# Fitting a nanobody to an HTH HARE-type domain

This site asks a binder to cover nonpolar side chains that lie beside glutamates and lysines. Taking water away from the former is generally favorable, but charged groups are costly to bury without a polar partner. The target is an HTH HARE-type domain-containing protein from Bacteroidota, and the sequence may represent just one domain of it.

Target: MLNKLTLHEAIIEVLESKPGKKATTQEIASEINSKKLYIRKDKQQLPAYQVMMRTKLAKGRYHHLFDFMEPDIVKLKNIYTLK

Starting nanobody: QVQLVESGGGLVQAGDSLRLSCAASGRTDSLGIVGWFRQALGKEREFVAVIKLSDGKTYYTDSVKGRFTISRDNAKNTVYLQMNSLKPEDTAVYYCARSPLRTLYLAALEELYRYWGQGTQVTVSS

Co-folded model of the target and the binder:
Amino acid sequence: MLNKLTLHEAIIEVLESKPGKKATTQEIASEINSKKLYIRKDKQQLPAYQVMMRTKLAKGRYHHLFDFMEPDIVKLKNIYTLK
Amino acid sequence: QVQLVESGGGLVQAGDSLRLSCAASGRTDSLGIVGWFRQALGKEREFVAVIKLSDGKTYYTDSVKGRFTISRDNAKNTVYLQMNSLKPEDTAVYYCARSPLRTLYLAALEELYRYWGQGTQVTVSS
């Protein structure tokens, strides 16, 4: 499907509407699941640790989009925002 | 899956207008965003304008506000860029690009656009 979101895209969609553009990994996973923004191949609920793995780990692939603040907060980086 | 084709570029004089079209084919719907980017010779490609397909909300880079208008016709799977009061500094190859994101927050980031057209040249002579 053209508009099926990848996990990092779904995380962006959740965070853009949050105060400070940040939320906990659990809050992010819950909203992704409830709004079905991203659906796993096995159809299981997205766990919070997978949000952490995508934003903090993933060999740094997404560090230009997200800041991770221990223990569990993900924030969108400001340097890519539209004025 | 989705192909984008720009058209409407050409050579015009300063003060003239042009209308660019971005036609989408393949598996399309009315979700996501479509942006226009441009690249002048020897420069980095830069964001110009974006439209959210579902509700028509738009955003423009400062240098084109008041002169350029982005619009969509979802029935034709086409997005337009109406360029008025053209200036020599608008000379560039113009690209349309499409992203599944539904927010304009990071719409200037090229990496978030999944599909790109091949570009159309706009040349504005003084």
């Amino acid at each position: 499907m053209l508009n099926k979101l990848t996990l990092h895209e779904a995380i962006i969609e959740v965070l853009e509407s949050k105060p400070g553009k940040k939320a906990t990994t659990q809050e992010i996973a819950s909203e992704i699941n409830s709004k079905k923004l991203y659906i796993r191949k096995d159809k299981q609920q997205l766990p919070a640790y997978q949000v952490m793995m995508r934003t903090k780990l993933a060999k740094g692939r997404y560090h230009h989009l997200f800041d991770f603040m221990e223990p569990d907060i993900v924030k969108l980086k400001n340097i890519y925002t539209l004025k | 899956q989705v192909q984008l084709v720009e058209s409407g570029g050409g050579l015009v004089q300063a003060g003239d207008s042009l209308r660019l079209s971005c036609a989408a084919s393949g598996r399309t719907d009315s979700l996501g965003i479509v942006g226009w980017f441009r690249q002048a010779l020897g420069k980095e490609r830069e964001f110009v304008a974006v439209i959210k397909l579902s509700d028509g909300k738009t955003y423009y880079t400062d240098s084109v506000k008041g002169r350029f208008t982005i619009s969509r016709d979802n029935a034709k799977n086409t997005v337009y860029l109406q360029m008025n009061s053209l200036k020599p500094e608008d000379t560039a190859v113009y690209y349309c690009a499409r992203s599944p994101l539904r927010t304009l927050y990071l719409a200037a980031l090229e990496e978030l656009y999944r599909y790109w057209g091949q570009g159309t040249q706009v040349t504005v002579s003084s």

The structures are computed, as is every verdict on whether an edit strengthens, weakens or maintains binding; nothing is measured. Numbering runs sequentially along each chain, without an antibody scheme.

At the start, the nanobody's third binding loop, CDR3, lies across the target helix carrying Glu9, Ile12, Glu13 and Glu16 and reaches loops near both ends of the target chain. Each round edits the best design so far, called the baseline. Edited residues always belong to the binder.

## Round 1: Arg98Trp

Arg98Trp, at the base of CDR3, is predicted to stabilize the complex and enters the baseline. Arginine rests against target Leu2, whereas tryptophan meets target Asn3, and binder Leu101 loses contact with target Glu13. A broad, neutral ring may suit the target's N-terminal segment better than a flexible cation.

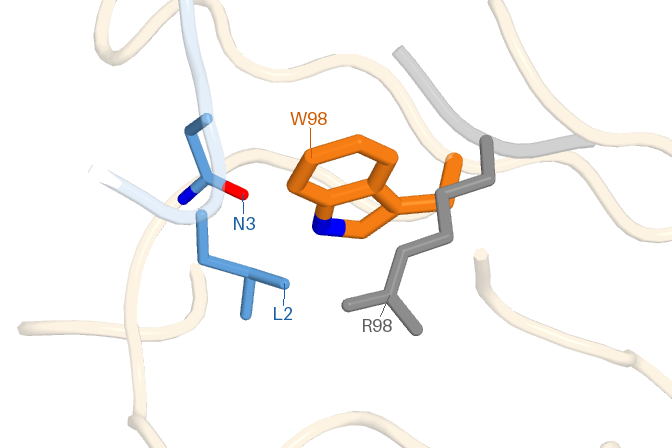
Arg98Trp beside target Leu2 and Asn3, with the old side chain in gray, the new one in orange and target residues in blue. In every panel, a dashed line is a polar contact in that particular model; the description keeps to bonds found in a majority of the models.

## Round 2: Pro100Asn and Arg102Asn

Together, the CDR3 edits Pro100Asn and Arg102Asn leave predicted stability about the same, and neither is kept. Asn100 trades proline's contact with target Leu5 for a hydrogen bond to the backbone of target Lys4. Position 102 only grazes target Glu13 with either side chain, while binder Tyr105 gains contact with target Glu16.

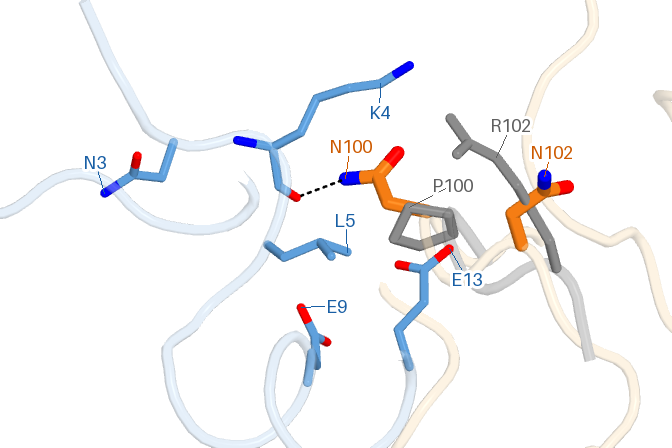
Pro100Asn and Arg102Asn with target Lys4, Leu5 and Glu13.

## Round 3: Pro100Asn

On its own, Pro100Asn is predicted to destabilize the complex and is dropped. The hydrogen bond to the target's Lys4 backbone again replaces the Leu5 contact, and binder Leu101 leaves target Ile12. The new bond apparently cannot repay the loss of proline. Arg102Asn may offset this cost in round 2, though its own contacts do not show how.

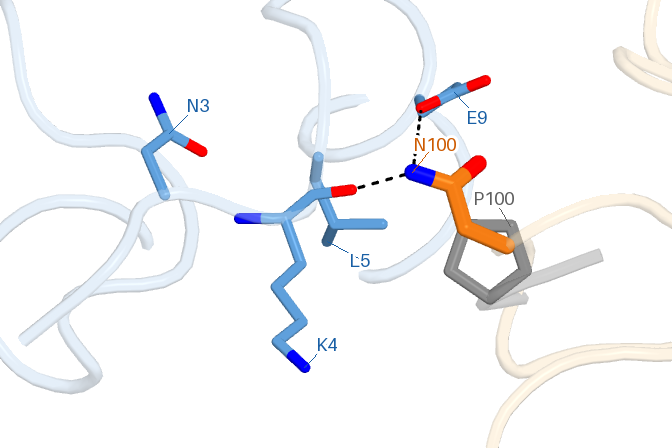
Pro100Asn near target Asn3, Lys4, Leu5 and Glu9.

## Round 4: Tyr59Phe and Thr103Gly

Tyr59Phe in CDR2 and Thr103Gly in CDR3 are jointly predicted to stabilize the complex, so both are carried forward. Phe59 keeps the ring contact with target Leu82. Gly103 gives up threonine's hydrogen bond to target Glu16, but the backbones of binder Leu104 and Tyr105 now bond to that glutamate, and Tyr105 also leans against it. Backbone amides make good partners for a carboxylate, although neither edit can be credited alone.

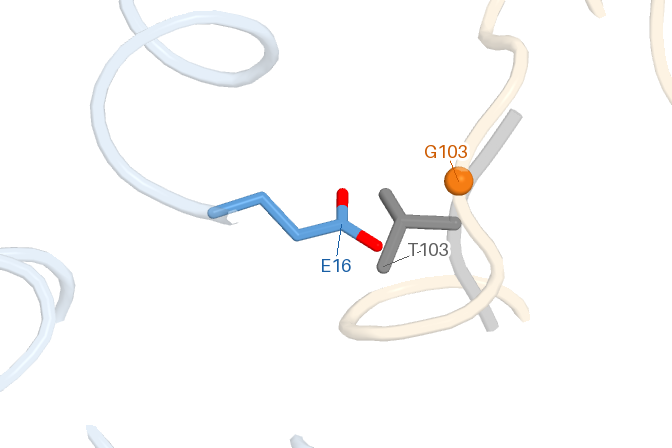
Thr103Gly next to target Glu16.

## Round 5: Gly103Asn

Gly103Asn is predicted to destabilize the complex severely, and glycine stays. Asparagine hydrogen-bonds to target Glu13 and presses against target Glu16, while the backbone bonds from binder Leu104 and Tyr105 to Glu16 disappear. This particular side chain probably obstructs the loop's approach to the carboxylate.

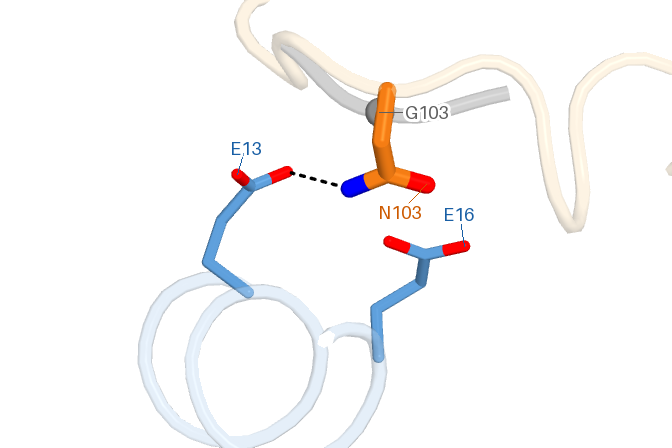
Gly103Asn with target Glu13 and Glu16.

## Round 6: Tyr105Gly

The CDR3 edit Tyr105Gly is predicted to destabilize the complex and is set aside. Tyrosine spreads over target Glu16, Lys21, Leu76 and Thr81; glycine offers only a main-chain hydrogen bond with target Leu82. The backbone bonds from binder positions 104 and 105 to Glu16 also go, suggesting that the ring both covers surface and positions the loop.

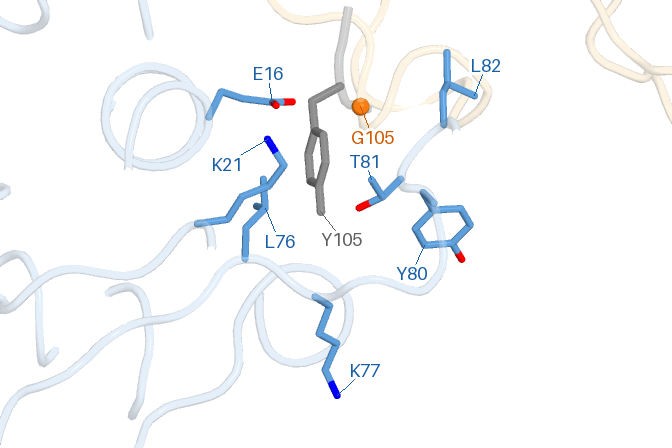
Tyr105Gly among target Glu16, Lys21, Leu76, Thr81 and Leu82.

## Round 7: Pro100Asn and Leu109Val

Combining Pro100Asn with Leu109Val, also in CDR3, is predicted to destabilize the complex, so the baseline stands. Asn100 again exchanges target Leu5 for the Lys4 backbone, and the shorter Val109 touches target Leu65 instead of Tyr80. Since Pro100Asn is unfavorable alone, valine's share remains unclear.

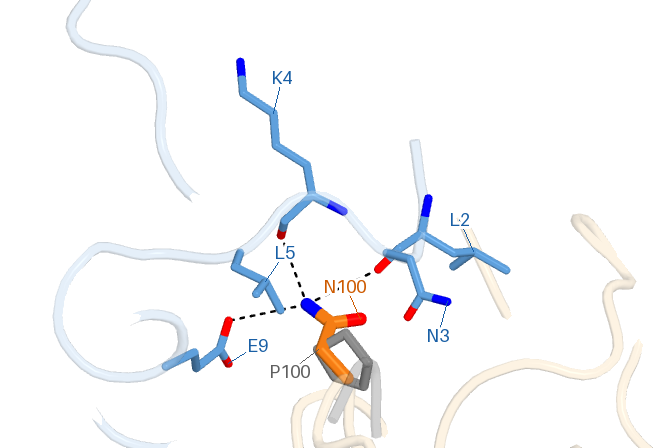
Pro100Asn alongside target Leu2, Asn3, Lys4 and Leu5.

## Round 8: Leu101Tyr

Leu101Tyr, in CDR3, is predicted to destabilize the complex greatly and is discarded. Leucine nestles against Glu9, Ile12 and Glu13 on the target helix. The tyrosine variant cannot be placed reliably, so crowding by the larger ring is only a guess.

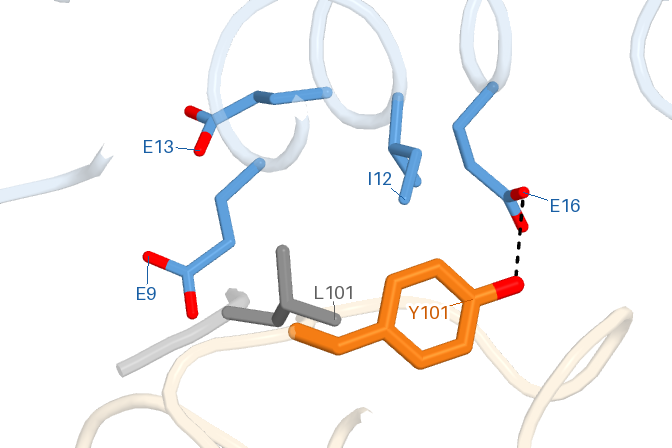
Leu101Tyr with target Glu9, Ile12, Glu13 and Glu16.

## Round 9: Leu106Ser

Further along CDR3, Leu106Ser is predicted to destabilize the complex, and leucine is retained. Leucine sits against target Ile12, whereas serine merely brushes Ile12, Glu16 and Tyr80. Binder Leu104 and Tyr105 also lose their backbone bonds to target Glu16, so the hydrophobic contact may brace the neighboring polar ones.

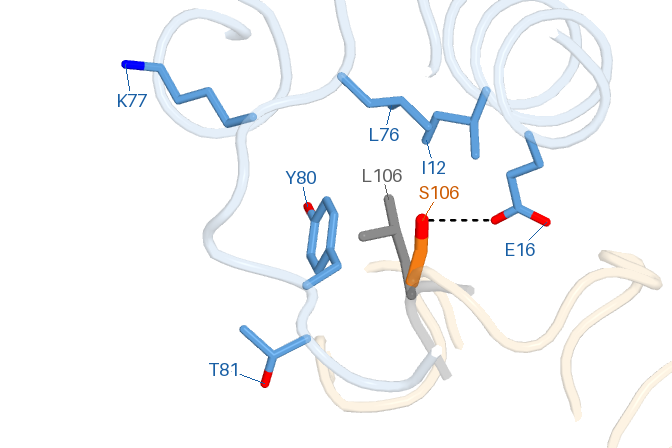
Leu106Ser near target Ile12, Glu16 and Tyr80.

## Round 10: Pro100Gln

Pro100Gln is predicted to destabilize the complex and is not adopted. Glutamine preserves the contact with target Leu5 and adds a hydrogen bond to target Glu9, so the contacts do not explain the loss. Proline's restraint on the backbone may be what is missing, here and with asparagine.

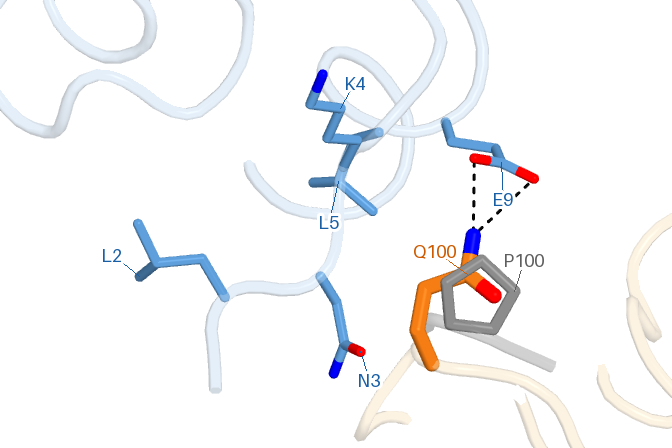
Pro100Gln beside target Leu5 and Glu9.

## Round 11: Val50Trp and Leu109Met

The pairing of Val50Trp in CDR2 with Leu109Met is predicted to destabilize the complex sharply; neither is kept. In the baseline, Val50 has no consistent contact with the target, and Leu109 lies against target Tyr80. The variant yields no trustworthy arrangement. Tryptophan might crowd the binder's own CDR3, but the edits cannot be separated.

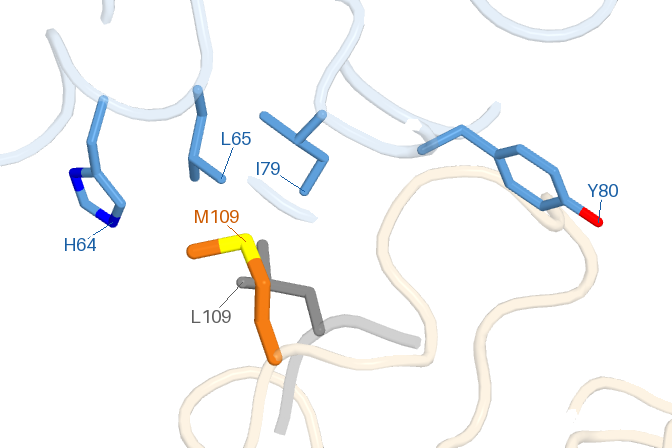
Leu109Met with target His64, Leu65, Ile79 and Tyr80.

## Round 12: Leu101His

Leu101His is predicted to destabilize the complex, leaving the baseline as it is. Histidine keeps target Ile12, drops Glu9 and hydrogen-bonds to Glu13 and Glu16, while binder Leu112 loses its own Ile12 contact. Taken with tyrosine, this suggests that an aliphatic side chain fits here better than a ring bearing polar atoms.

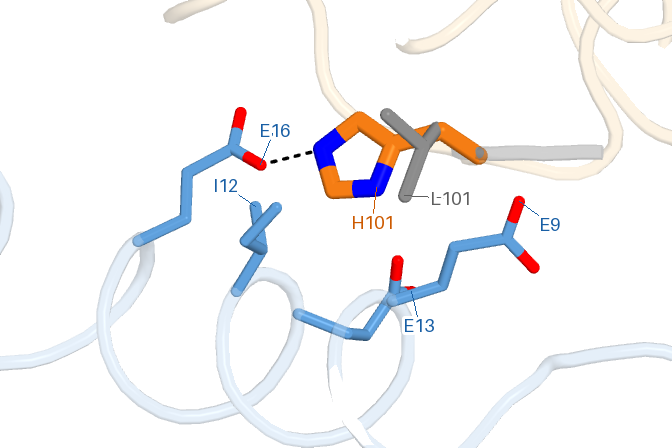
Leu101His among target Glu9, Ile12, Glu13 and Glu16.

## Round 13: Pro100Ser

The edit Pro100Ser is predicted to destabilize the complex by a wide margin, so proline remains. Serine hydrogen-bonds to target Glu9 but abandons target Leu5. Like the other replacements, it may loosen the loop, and it supplies very little nonpolar surface in return.

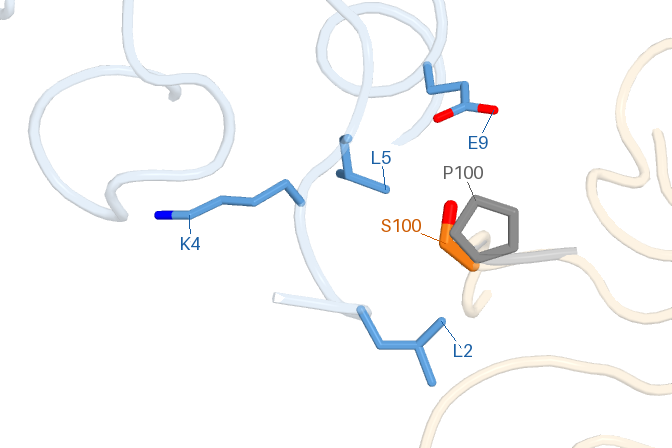
Pro100Ser near target Lys4, Leu5 and Glu9.

## Round 14: Leu106Arg and Leu112Thr

Made together in CDR3, Leu106Arg and Leu112Thr are predicted to destabilize the complex heavily and are dropped. Both leucines contact target Ile12, and no dependable binding geometry emerges for the variant. Charged and polar groups probably cover isoleucine poorly, though either edit could dominate.

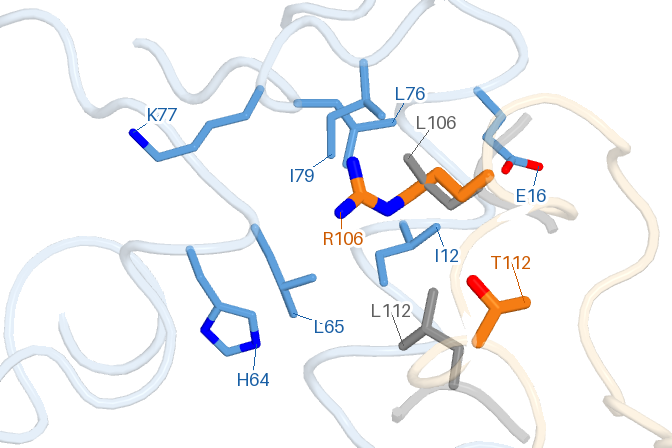
Leu106Arg and Leu112Thr with target Ile12, Glu16, His64 and Leu65.

## Round 15: Ala107Ile

Ala107Ile, another CDR3 edit, is predicted to destabilize the complex, and alanine stays. Neither side chain touches the target consistently, so the contacts offer no explanation. Extra bulk may disturb the loop's own conformation.

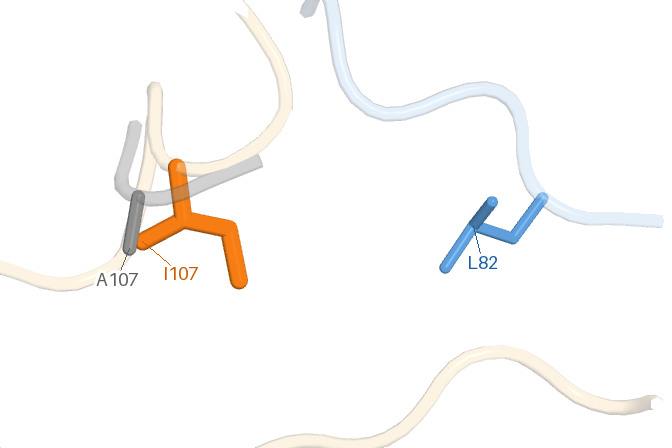
Ala107Ile shown with target Leu82.

## Round 16: Trp98Ile and Ala107Trp

Trp98Ile with Ala107Trp is predicted to destabilize the complex, and neither goes forward. Trp107 skims target Tyr80, and the nanobody shifts on the target. Neither residue at 98 holds a lasting contact in this comparison, so tryptophan's contact with target Asn3 seems variable. Bulk at 107 could again be responsible, but so could losing Trp98.

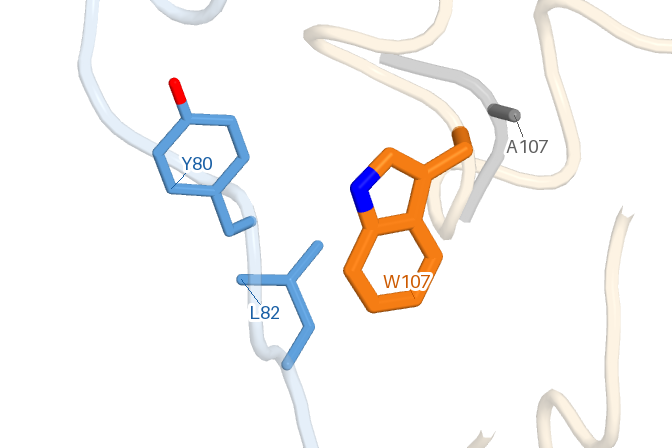
Ala107Trp near target Tyr80 and Leu82.

## Round 17: Leu112Met

With Leu112Met, predicted stability is essentially unchanged, and the baseline keeps leucine. Methionine maintains the contact with target Ile12 and also reaches target Leu65. The added surface may be offset by the cost of ordering a more flexible side chain.

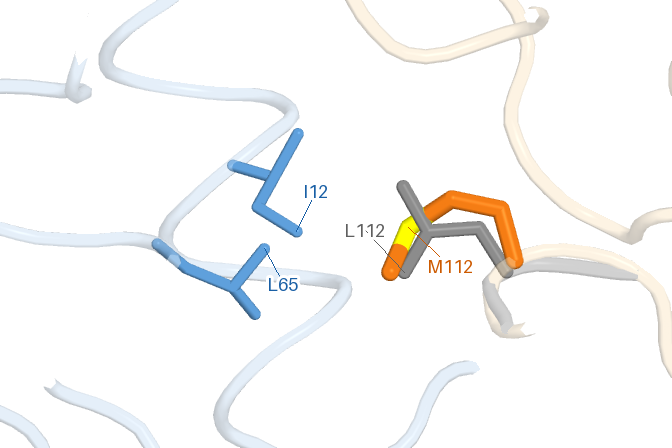
Leu112Met beside target Ile12 and Leu65.

## Round 18: Arg102His

Arg102His is predicted to stabilize the complex and joins the baseline. Arginine bonds to target Glu13 only through its backbone; histidine keeps that bond and adds one from its side chain. Binder Ser30, in CDR1, also gains a hydrogen bond to target Asn3. The compact imidazole probably presents a donor at a more suitable distance than the long arginine does.

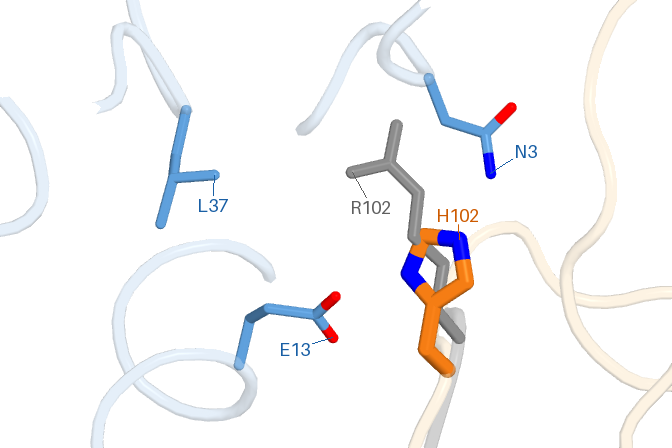
Arg102His with target Asn3, Glu13 and Leu37.

## Round 19: Gly103Thr

Gly103Thr is predicted neither to stabilize nor to destabilize the complex appreciably, so glycine is kept. Threonine contacts target Ile12 and hydrogen-bonds to Glu16. The nanobody shifts, bringing its Phe47 and Leu104 to target Tyr80 and its Leu106 to target Leu65. Meanwhile, binder Ser30 and Pro100 lose hydrogen bonds to target Asn3, and binder Tyr105 loses its bond to target Glu16. These exchanges appear to balance, which cautions against crediting round 4 to glycine alone.

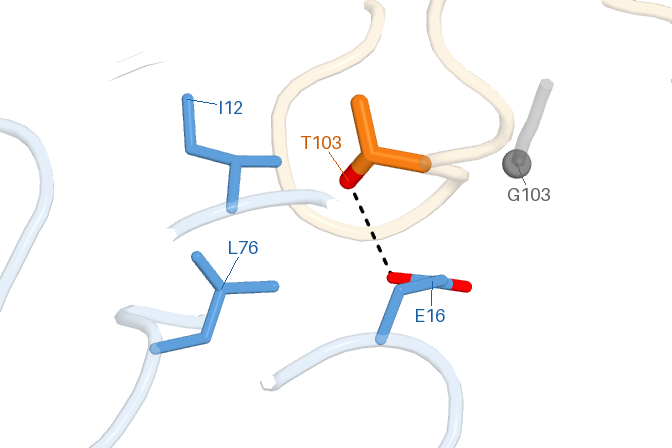
Gly103Thr near target Ile12, Glu16 and Leu76.

## The resulting design

The best design is that of round 18, carrying Tyr59Phe, Arg98Trp, Arg102His and Thr103Gly. Its complex is predicted to be far more stable than the starting one, with moderate confidence in the modelled interface.

Final nanobody: QVQLVESGGGLVQAGDSLRLSCAASGRTDSLGIVGWFRQALGKEREFVAVIKLSDGKTFYTDSVKGRFTISRDNAKNTVYLQMNSLKPEDTAVYYCAWSPLHGLYLAALEELYRYWGQGTQVTVSS

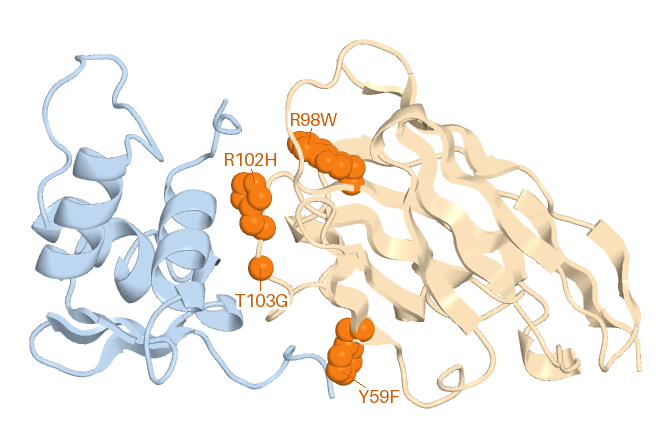
The whole final complex, with the target in pale blue, the binder in pale orange and side chains that differ from the start as orange spheres.

## What this target wants from a binder

The predictions favor an aliphatic core in CDR3: Leu101 against the target helix, Leu106 and Leu112 over target Ile12, and methionine as an alternative at 112. Binder Tyr105 supplies a broad aromatic surface beside that core. Binder Leu109 covers target Tyr80, and binder Phe47 and Phe59 cover target Leu82, though no edit isolates their contributions.

For the target's glutamates, the predictions favor well-placed donors: binder His102 for Glu13, and the backbone of binder residues 104 and 105 for Glu16. Glycine at 103 accommodates this, and threonine does about as well in a shifted arrangement. Near the target's N terminus, binder Trp98 and the rigid Pro100 are preferred. The modelled hydrogen bond from binder Glu111 to target His64 and the salt bridge from binder Arg114 to target Glu9 remain untested.

The predictions argue against polar replacements at 100 and 106, rings at 101, asparagine at 103, stripping the side chain from 105 and adding bulk at 107. On this surface, an extra hydrogen bond is expected to help only if the loop's shape and nonpolar contacts survive.